A nanobody for ribosomal protein L11 methyltransferase

The target is ribosomal protein L11 methyltransferase from Betaproteobacteria, possibly one domain of it: MDTQLKNGESVLDYGCGSGILTIASLKLGAGSAVGVDIDEQAIRASKDNAEQNNVDAQFFLPDGLPQGQFDVVVANILANPLRMLGEMLAARTKQGGRIVLSGLLDEQIEELSGIYSQWFDLDPAETEEGWARLSGTKR
The starting nanobody, numbered sequentially along its chain: DVQLVESGGGVVQPGGSLRLSCVASGYLLSGIFTGWYRQAPGKEREKVAHIHPDGSLKYADSAKGRFTISRDESKNTVYLQMNSLRPEDTAAYYCRASIRAFSVTYWGQGTLVTVSS

Structure prediction before any mutation:
């Protein structure tokens, strides 16, 4: 219910691919948005897409991500990286901030909830068409 | 702000074809969920065909083999090609776009398809 972006929030899109969610967050009212991906070609595509959409989004490889925390952290990546990245993603989320894990399979919800509940008060998972979305608030 | 505008509906005889279009403004449709739904009078809105963010296509059983969903990114447009139309396909057809990570859904206002002799 309280998952919609609020105007002026800072967003981290971890595993941004071609930058679609990073760009979308700015169109939806985010005050700033940063995309991260391990693939240099994805970073180049993201920058091109942001220019085409007339948004001022920033994109980095993981090593280049500036220090700091975000109001909203979104990760639409595979479950195996999510198992390993929980502490890092939590560290990048402000206290009271939100995390959103999307693109999950229904069978992955229980495991990932167990991991991320270490740092987040999790909302009930949402599922549609075999895909799941998990969100929560950083303690 | 994103708006979806459907067109291409009309009256057609059984066995005929129509192509519906959904033009998006305000944001590019590439890489997000898009789809077609329909609602007949007195019935609930039901899925027809979807394009998922990864590009995969899904069809309701009633649409398989007869309808084709596609997207033209250069025109920011999603299409529904409807062949072999039947009277039970009569409905208002709606375009949907969703950004699930942010819990955002957009609907068009609908385009009416009537299949009757």
């Amino acid at each position: 219910m309280d998952t919609q972006l609020k105007n002026g929030e800072s967003v981290l899109d971890y595993g941004c691919g071609s930058g679609i969610l990073t760009i979308a967050s700015l169109k939806l009212g985010a005050g700033s948005a940063v995309g991260v991906d391990i693939d240099e070609q994805a970073i180049r595509a993201s920058k091109d897409n942001a220019e085409q959409n007339n948004v001022d989004a920033q994109f980095f490889l993981p090593d280049g991500l500036p220090q700091g925390q975000f109001d909203v952290v979104v990760a639409n990546i595979l479950a195996n990286p999510l198992r390993m990245l929980g502490e890092m993603l939590a560290a990048r989320t402000k206290q009271g901030g939100r995390i959103v894990l999307s693109g999950l399979l229904d069978e992955q919800i229980e495991e990932l909830s167990g991991i991320y509940s270490q740092w987040f008060d999790l909302d009930p998972a949402e599922t549609e068409e075999g895909w799941a979305r998990l969100s929560g608030t950083k303690r | 702000d994103v708006q979806l505008v459907e067109s291409g509906g009309g009256v057609v005889q059984p066995g005929g074809s129509l192509r519906l279009s959904c033009v998006a403004s305000g944001y590019l449709l590439s890489g997000i969920f898009t789809g077609w739904y329909r609602q007949a009078p007195g019935k609930e809105r039901e899925k027809v065909a979807h394009i998922h963010p990864d590009g995969s296509l899904k069809y309701a059983d009633s649409a398989k083999g007869r309808f084709t969903i596609s997207r033209d990114e250069s025109k920011n447009t999603v299409y529904l090609q409807m062949n072999s139309l039947r009277p039970e396909d009569t409905a208002a057809y709606y375009c949907r776009a969703s950004i699930r990570a942010f819990s955002v859904t957009y609907w068009g206002q609908g385009t009416l398809v009537t299949v009757s002799s």
Every structure here is a computed model, and every verdict on binding is a prediction drawn from how that model's interface scores, not a laboratory measurement.

1. What happens when the binder's CDR3 takes the mutation F to Y at position 102? The candidate ranks about level with the starting design, which stays the running best. F102 sits among the target's L5, L21, S25, L28 and V74. Y102 keeps most of that contact, trades L5 for A24, and adds a hydrogen bond to the backbone of L21. Keeping an aromatic ring probably explains why so little changes.

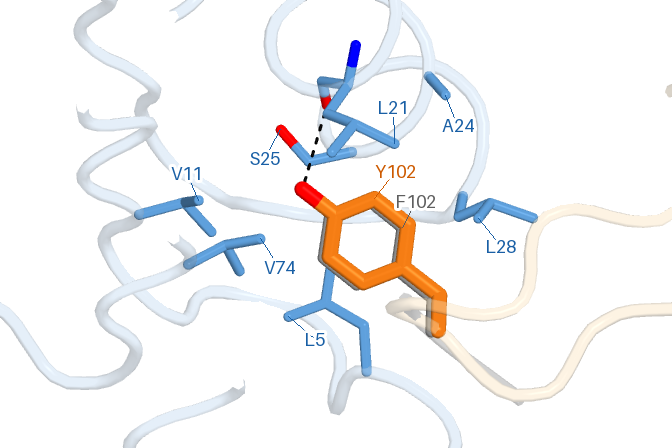
F to Y at position 102, with the old side chain in gray, the new one in orange and target residues including L21, L28 and V74 in blue. Each close-up shows one of several predicted models, with close polar atoms joined by dashes; the text counts only contacts that most of the models share.

2. Can the binder take D to H at position 54 in CDR2 together with R to S at position 100 in CDR3? Predicted affinity hardly moves, and the running best is kept. R100 forms a salt bridge with the target's E128; S100 gives that up but keeps its backbone hydrogen bond to R133. H54 meanwhile gains a hydrogen bond to N76 and contact with W131. One change may offset the other, though the pair cannot be separated here.

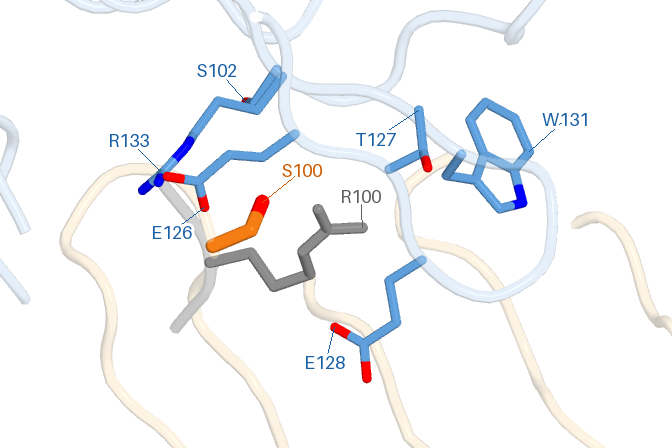
R to S at position 100, near target residues E128, W131 and R133.

3. What do G to Y at position 26, H to M at 52, A to Y at 101 and Y to L at 106 do together? They are predicted to destabilize the complex badly, so the running best stays. In it, H52 rests against the target's E129 and A101 against L21, while G26 and Y106 have only marginal contact. The model offers no reliable placement for the new side chains. The bulk of Y101 may be a problem, but four mutations at once leave the cause open.

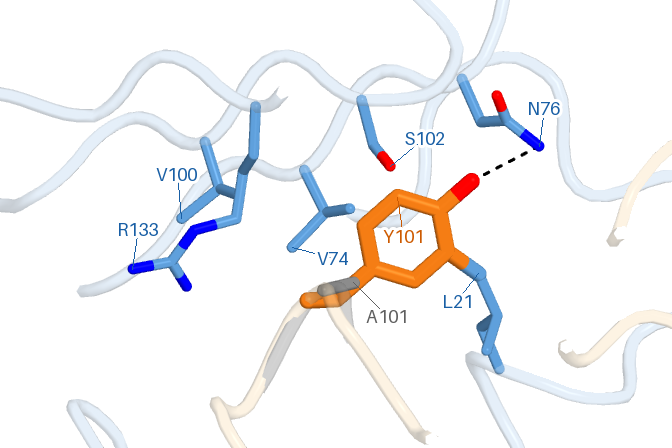
A to Y at position 101, near target residues L21, V74 and R133.

4. How does a candidate fare with G to T at position 26, S to R at 30, I to L at 32 and F to G at 102? It ranks far worse, and the running best is unchanged. The three CDR1 positions only graze the target, near I20 and K27, whereas F102 fills the greasy site around L5, L21, L28 and V74. G102 has no side chain to fill it, a likely part of the loss, although the variant's own pose is too uncertain to show it.

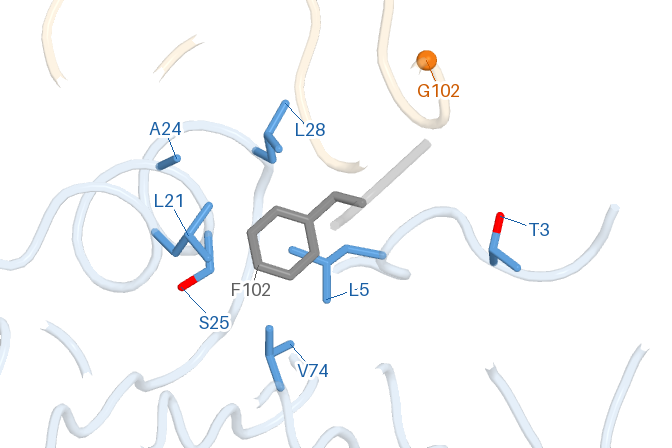
F to G at position 102, with the variant laid onto the earlier design's pose, near target residues L5, L21, L28 and V74.

5. Would a larger greasy side chain help at position 101, through A to F alone? Predicted binding drops sharply, and the running best holds. A101 is a small residue touching the target's L21. With F101 the model no longer settles on a trustworthy interface. As this is the only mutation, the loss belongs to it, and size is the probable reason.

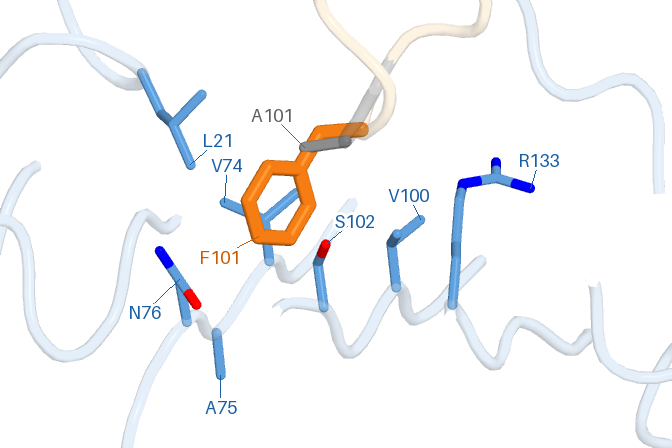
A to F at position 101, near target residues L21, V74, V100 and R133.

6. What if CDR3 changes at four places: R to L at position 96, A to P at 101, F to W at 102 and S to P at 103? This candidate is predicted to bind far more weakly, leaving the running best in place. R96 makes a salt bridge with the target's E128, and S103 hydrogen bonds to T3 and R133; L96 and P103 have side chains that can do neither. That may contribute, but no dependable pose exists to confirm it, and the shares of the four cannot be told apart.

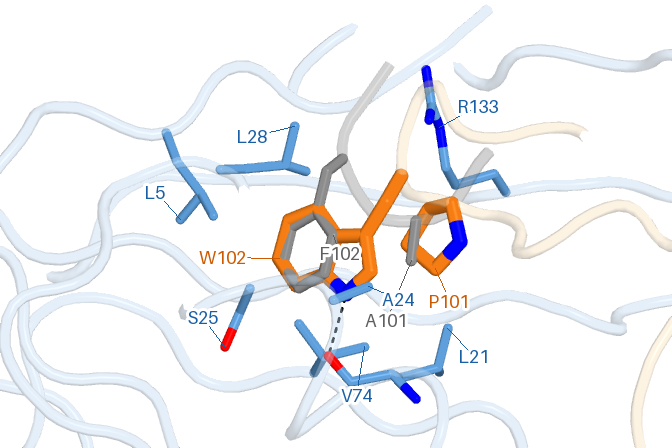
F to W at position 102 and A to P at position 101, near target residues L5, L21, L28 and R133.

7. Does position 103 accept S to Y by itself? The candidate ranks worse, so the running best remains. S103 is a small polar residue hydrogen bonded to the target's T3 and R133. Y103 can also hydrogen bond, but it is much larger, which may be why the model finds no secure arrangement for it.

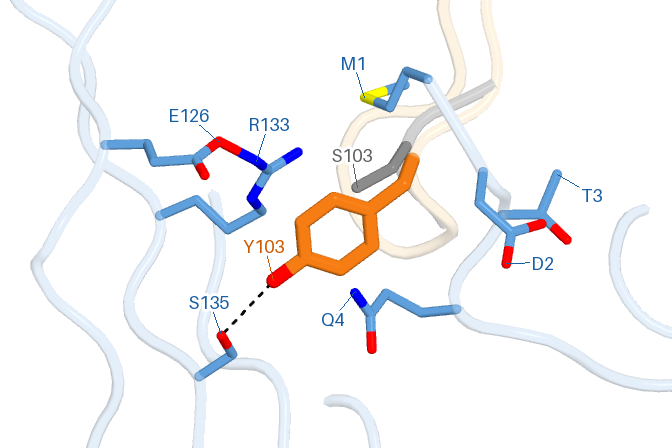
S to Y at position 103, near target residues D2, T3, E126 and R133.

8. And S to N at the same position 103? Predicted binding is about the same, and the running best is not replaced. N103 exchanges the hydrogen bonds to the target's T3 and R133 for one to D2. Nearby, A101 gains a backbone hydrogen bond to R133, while Y27 loses its contact with K27. A modest polar side chain seems to be tolerated here.

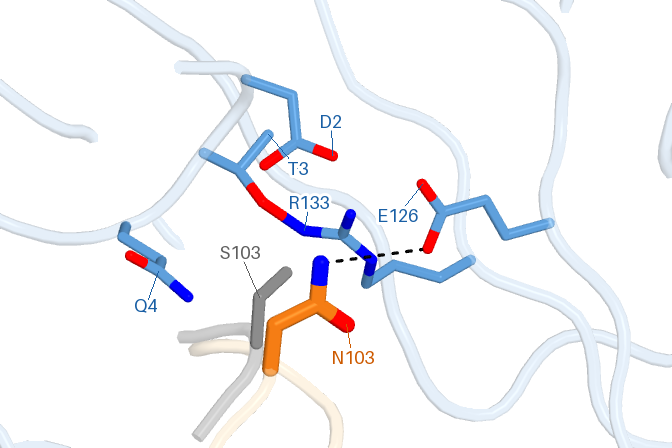
S to N at position 103, near target residues D2, T3 and R133.

9. What follows from G to D at position 26, I to L at 32, A to G at 101 and F to A at 102? The complex is predicted to be far less stable, and the running best stands. F102 and A101 both meet the target's L21, and F102 also reaches L5, S25, L28 and V74. A102 and G101 offer much less surface, a plausible reason for the fall, though the pose is unreliable and the mutations are not isolated.

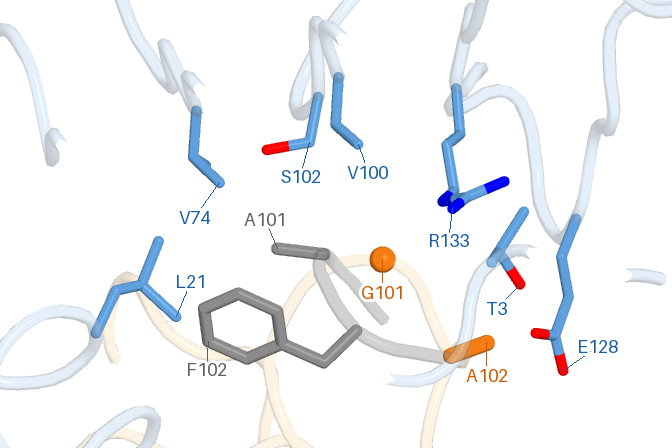
F to A at position 102 and A to G at position 101, with the variant laid onto the earlier design's pose, near target residues L21, V74 and R133.

10. Can G to E at position 26 and R to L at position 100 work as a pair? They are predicted to boost binding greatly, and this candidate becomes the running best. E26 forms a salt bridge with the target's K27, which G26 merely brushes. L100 loses R100's salt bridge with E128 but lies against E128, W131, A132 and R133. New charge pairing and broader greasy contact could both help; the pair does not show which matters more.

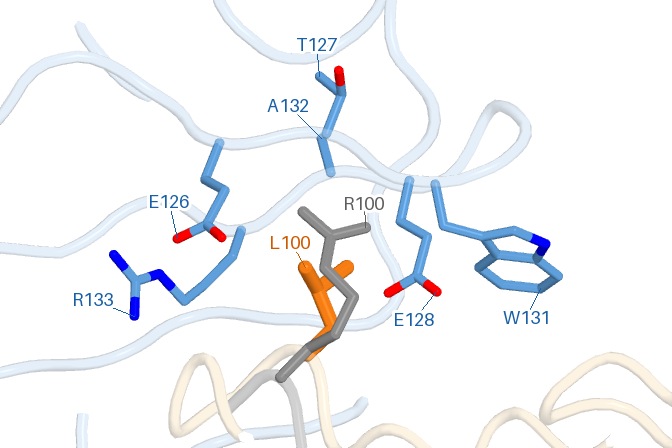
R to L at position 100, near target residues E128, W131, A132 and R133.

11. Building on that design, what do E to T at position 26, S to R at 98, F to Y at 102 and Y to F at 106 bring? The candidate ranks better and takes over as the running best. T26 gives up the salt bridge with the target's K27, while R98 gains salt bridges with E126 and E128. Y102 keeps its greasy surroundings and adds a hydrogen bond to the backbone of L21; F106 now rests on L28. Opposite charges at R98 are a likely help, but credit cannot be divided among the four.

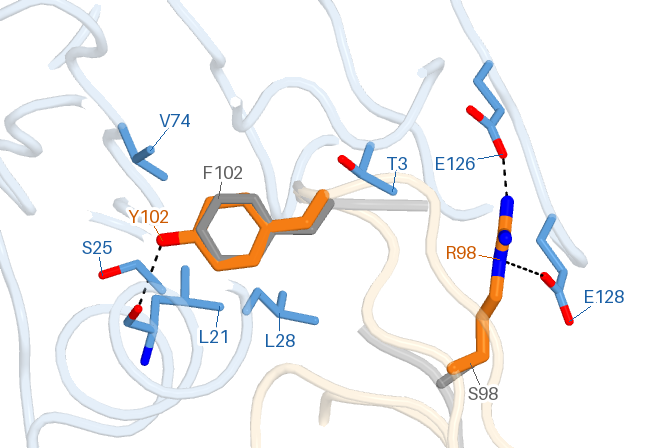
F to Y at position 102 and S to R at position 98, near target residues L21, L28, E126 and E128.

12. What becomes of the complex with T to G at position 26, R to V at 98, L to F at 100 and S to R at 103? It ranks far worse, and the running best is retained. V98 loses both salt bridges with the target's acidic E126 and E128. F100 still covers W131, A132 and R133. R103 pairs with D2 and E126 but comes close to R133, which carries the same charge. Lost and clashing charges may explain the result, without singling out one mutation.

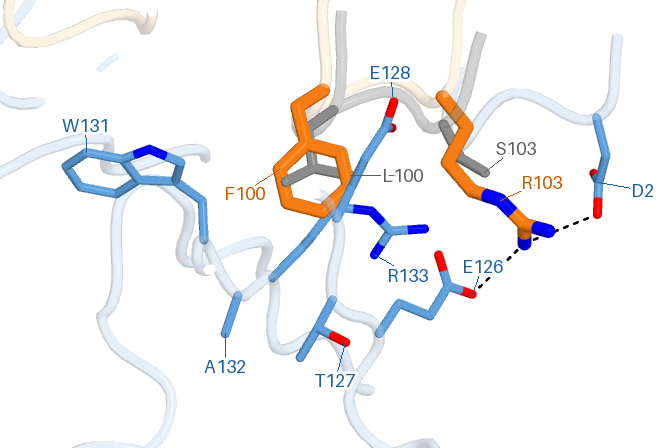
L to F at position 100 and S to R at position 103, near target residues D2, E126, W131 and R133.

13. Is the side chain at position 32 in CDR1 needed, or can I become G? Predicted affinity increases, and this single mutation gives the new running best. I32 touches the target's I20; G32 has no lasting contact at all, while F33 next door picks up E129. The contacts alone do not account for the gain. Perhaps a smaller residue lets the neighborhood settle better.

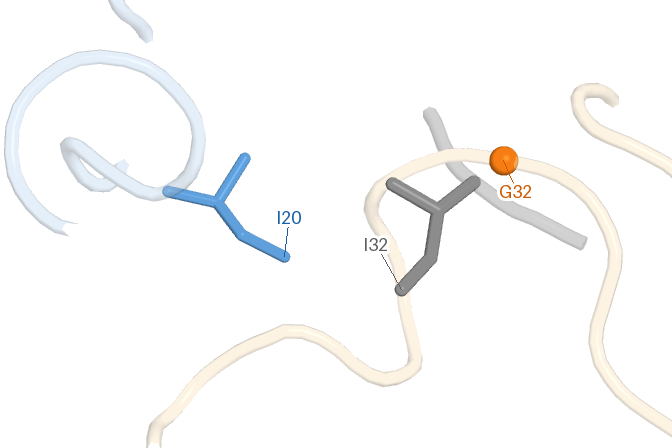
I to G at position 32, near target residue I20.

14. What is the effect of Y to F at position 27, F to Y at 33, R to V at 98 and F to L at 106? Binding is predicted to diminish severely, so the running best stays. F27 loses Y27's hydrogen bonds to the target's S18 and N53, Y33 keeps only E129, V98 has no salt bridges, and L106 loses its hold on L28. Missing polar and charged partners are a reasonable suspicion, but the damage is shared among four mutations.

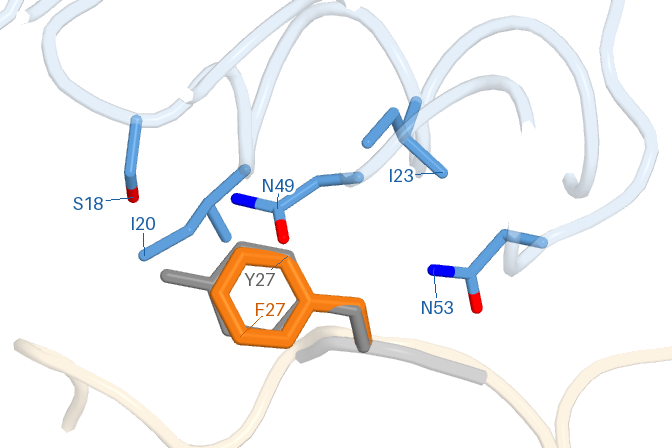
Y to F at position 27, near target residues S18, I20, N49 and N53.

15. Can a polar residue replace the aromatic one at position 102, through Y to N alone? The candidate ranks far worse, and the running best is untouched. Y102 reaches the target's L5, L21, A24, S25, L28 and V74 and hydrogen bonds to the backbone of L21. N102 only skims T3, L28 and R133. Being smaller and polar, it probably suits a greasy site poorly.

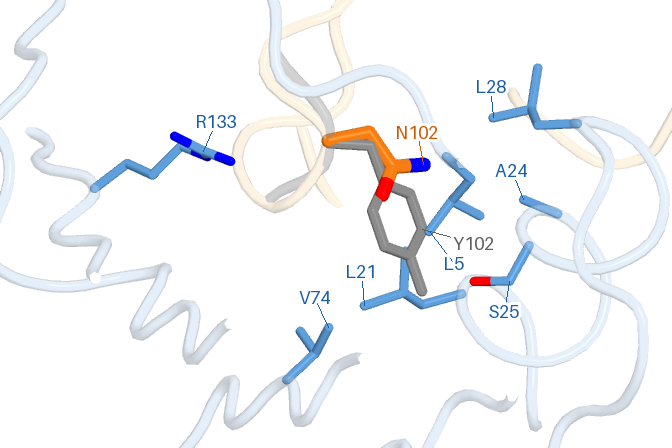
Y to N at position 102, near target residues L5, L21, L28 and V74.

16. How about T to S at position 26, S to R at 30, L to T at 100 and Y to R at 102? The complex is predicted to be strongly destabilized, and the running best is kept. L100 and Y102 supply greasy contact with the target's W131 and A132, and with L21, L28 and V74. T100 and R102 are more polar, a likely handicap, yet the model gives no firm pose and the mutations came together.

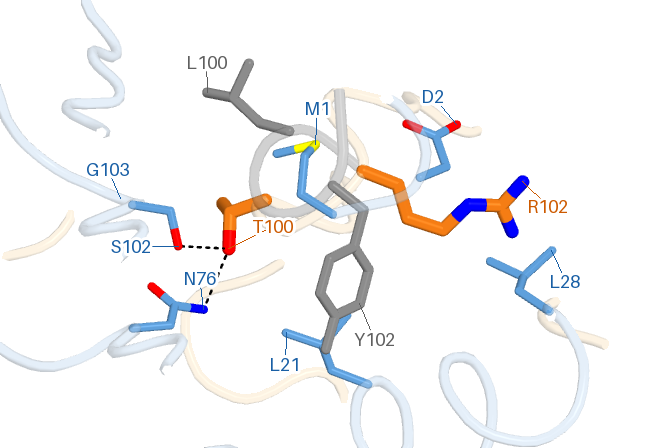
Y to R at position 102 and L to T at position 100, near target residues D2, L21, L28 and N76.

17. Does A to L at position 101 do any better than the small residue? It ranks worse, so the running best remains. The binder's L101 touches more of the target, adding V74, V100, L101 and S102 to L21, and keeps the backbone hydrogen bond to R133. Elsewhere Y27 loses S18 and Y102 loses V74. The larger side chain may disturb its neighbors, so more contact here does not mean stronger predicted binding.

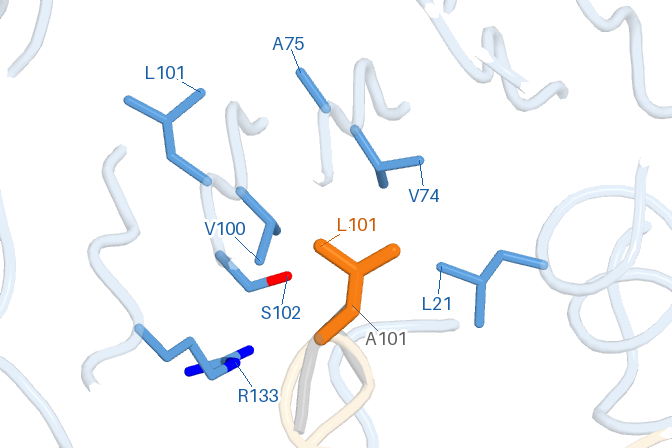
A to L at position 101, near target residues L21, V74, V100 and L101.

18. Finally, what do G to F at position 31 and L to K at position 100 do together? Predicted affinity decreases heavily, and the running best is not displaced. F31 gains contact with the target's I20 and L21. K100 gains a salt bridge with E128 but loses E126, W131 and A132. That charge pair may not repay the lost greasy contact, though F31 could share the blame.

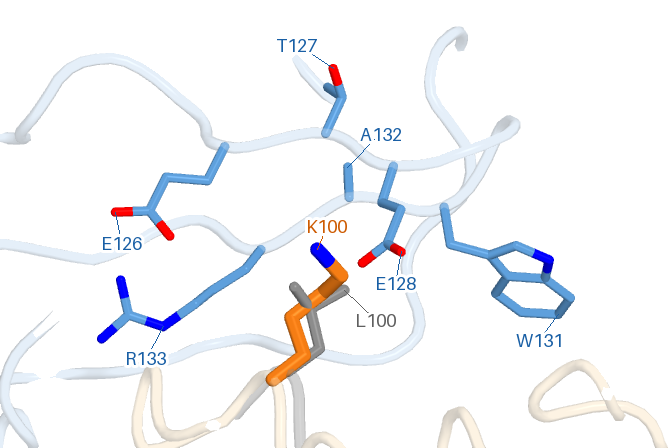
L to K at position 100, near target residues E128, W131, A132 and R133.

The overall best is therefore the candidate with G at position 32, which is predicted to bind far better than the starting design: DVQLVESGGGVVQPGGSLRLSCVASTYLLSGGFTGWYRQAPGKEREKVAHIHPDGSLKYADSAKGRFTISRDESKNTVYLQMNSLRPEDTAAYYCRARILAYSVTFWGQGTLVTVSS

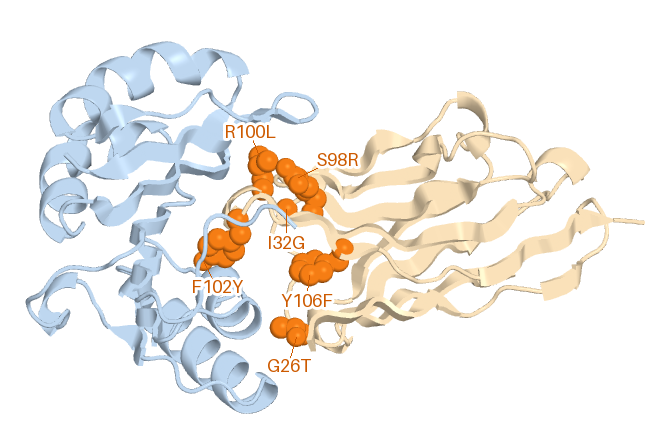
The whole final complex, with the target in pale blue, the binder in pale orange, and the side chains that differ from the start as orange spheres.

So what does this target want from a binder? The predictions favor an aromatic side chain at position 102, set among the target's L5, L21, A24, L28 and V74: F and Y both serve, N alone fails, and G, A, W and R all appear in failed combinations. Position 101 should stay small, since F and L each do harm alone. Position 103 favors a small polar residue; S and N rank alike, while Y is worse.

Facing the target's acidic E126, E128 and E129, the best design uses positive charge at R96, R98 and K47. R98 arrives in an improved combination and V98 appears in two poor ones, so its value is likely but not isolated. At position 100, L is in the best design, beside W131 and A132, while K, T and F occur only in failed combinations.

In CDR1, Y27 is worth keeping for its contacts with S18, I20, N49 and N53, though its loss was never tried alone. G suits position 32, and position 26 seems flexible. What to avoid is bulk at 101, a polar or tiny residue at 102, and the assumption that an added contact or salt bridge always improves predicted binding.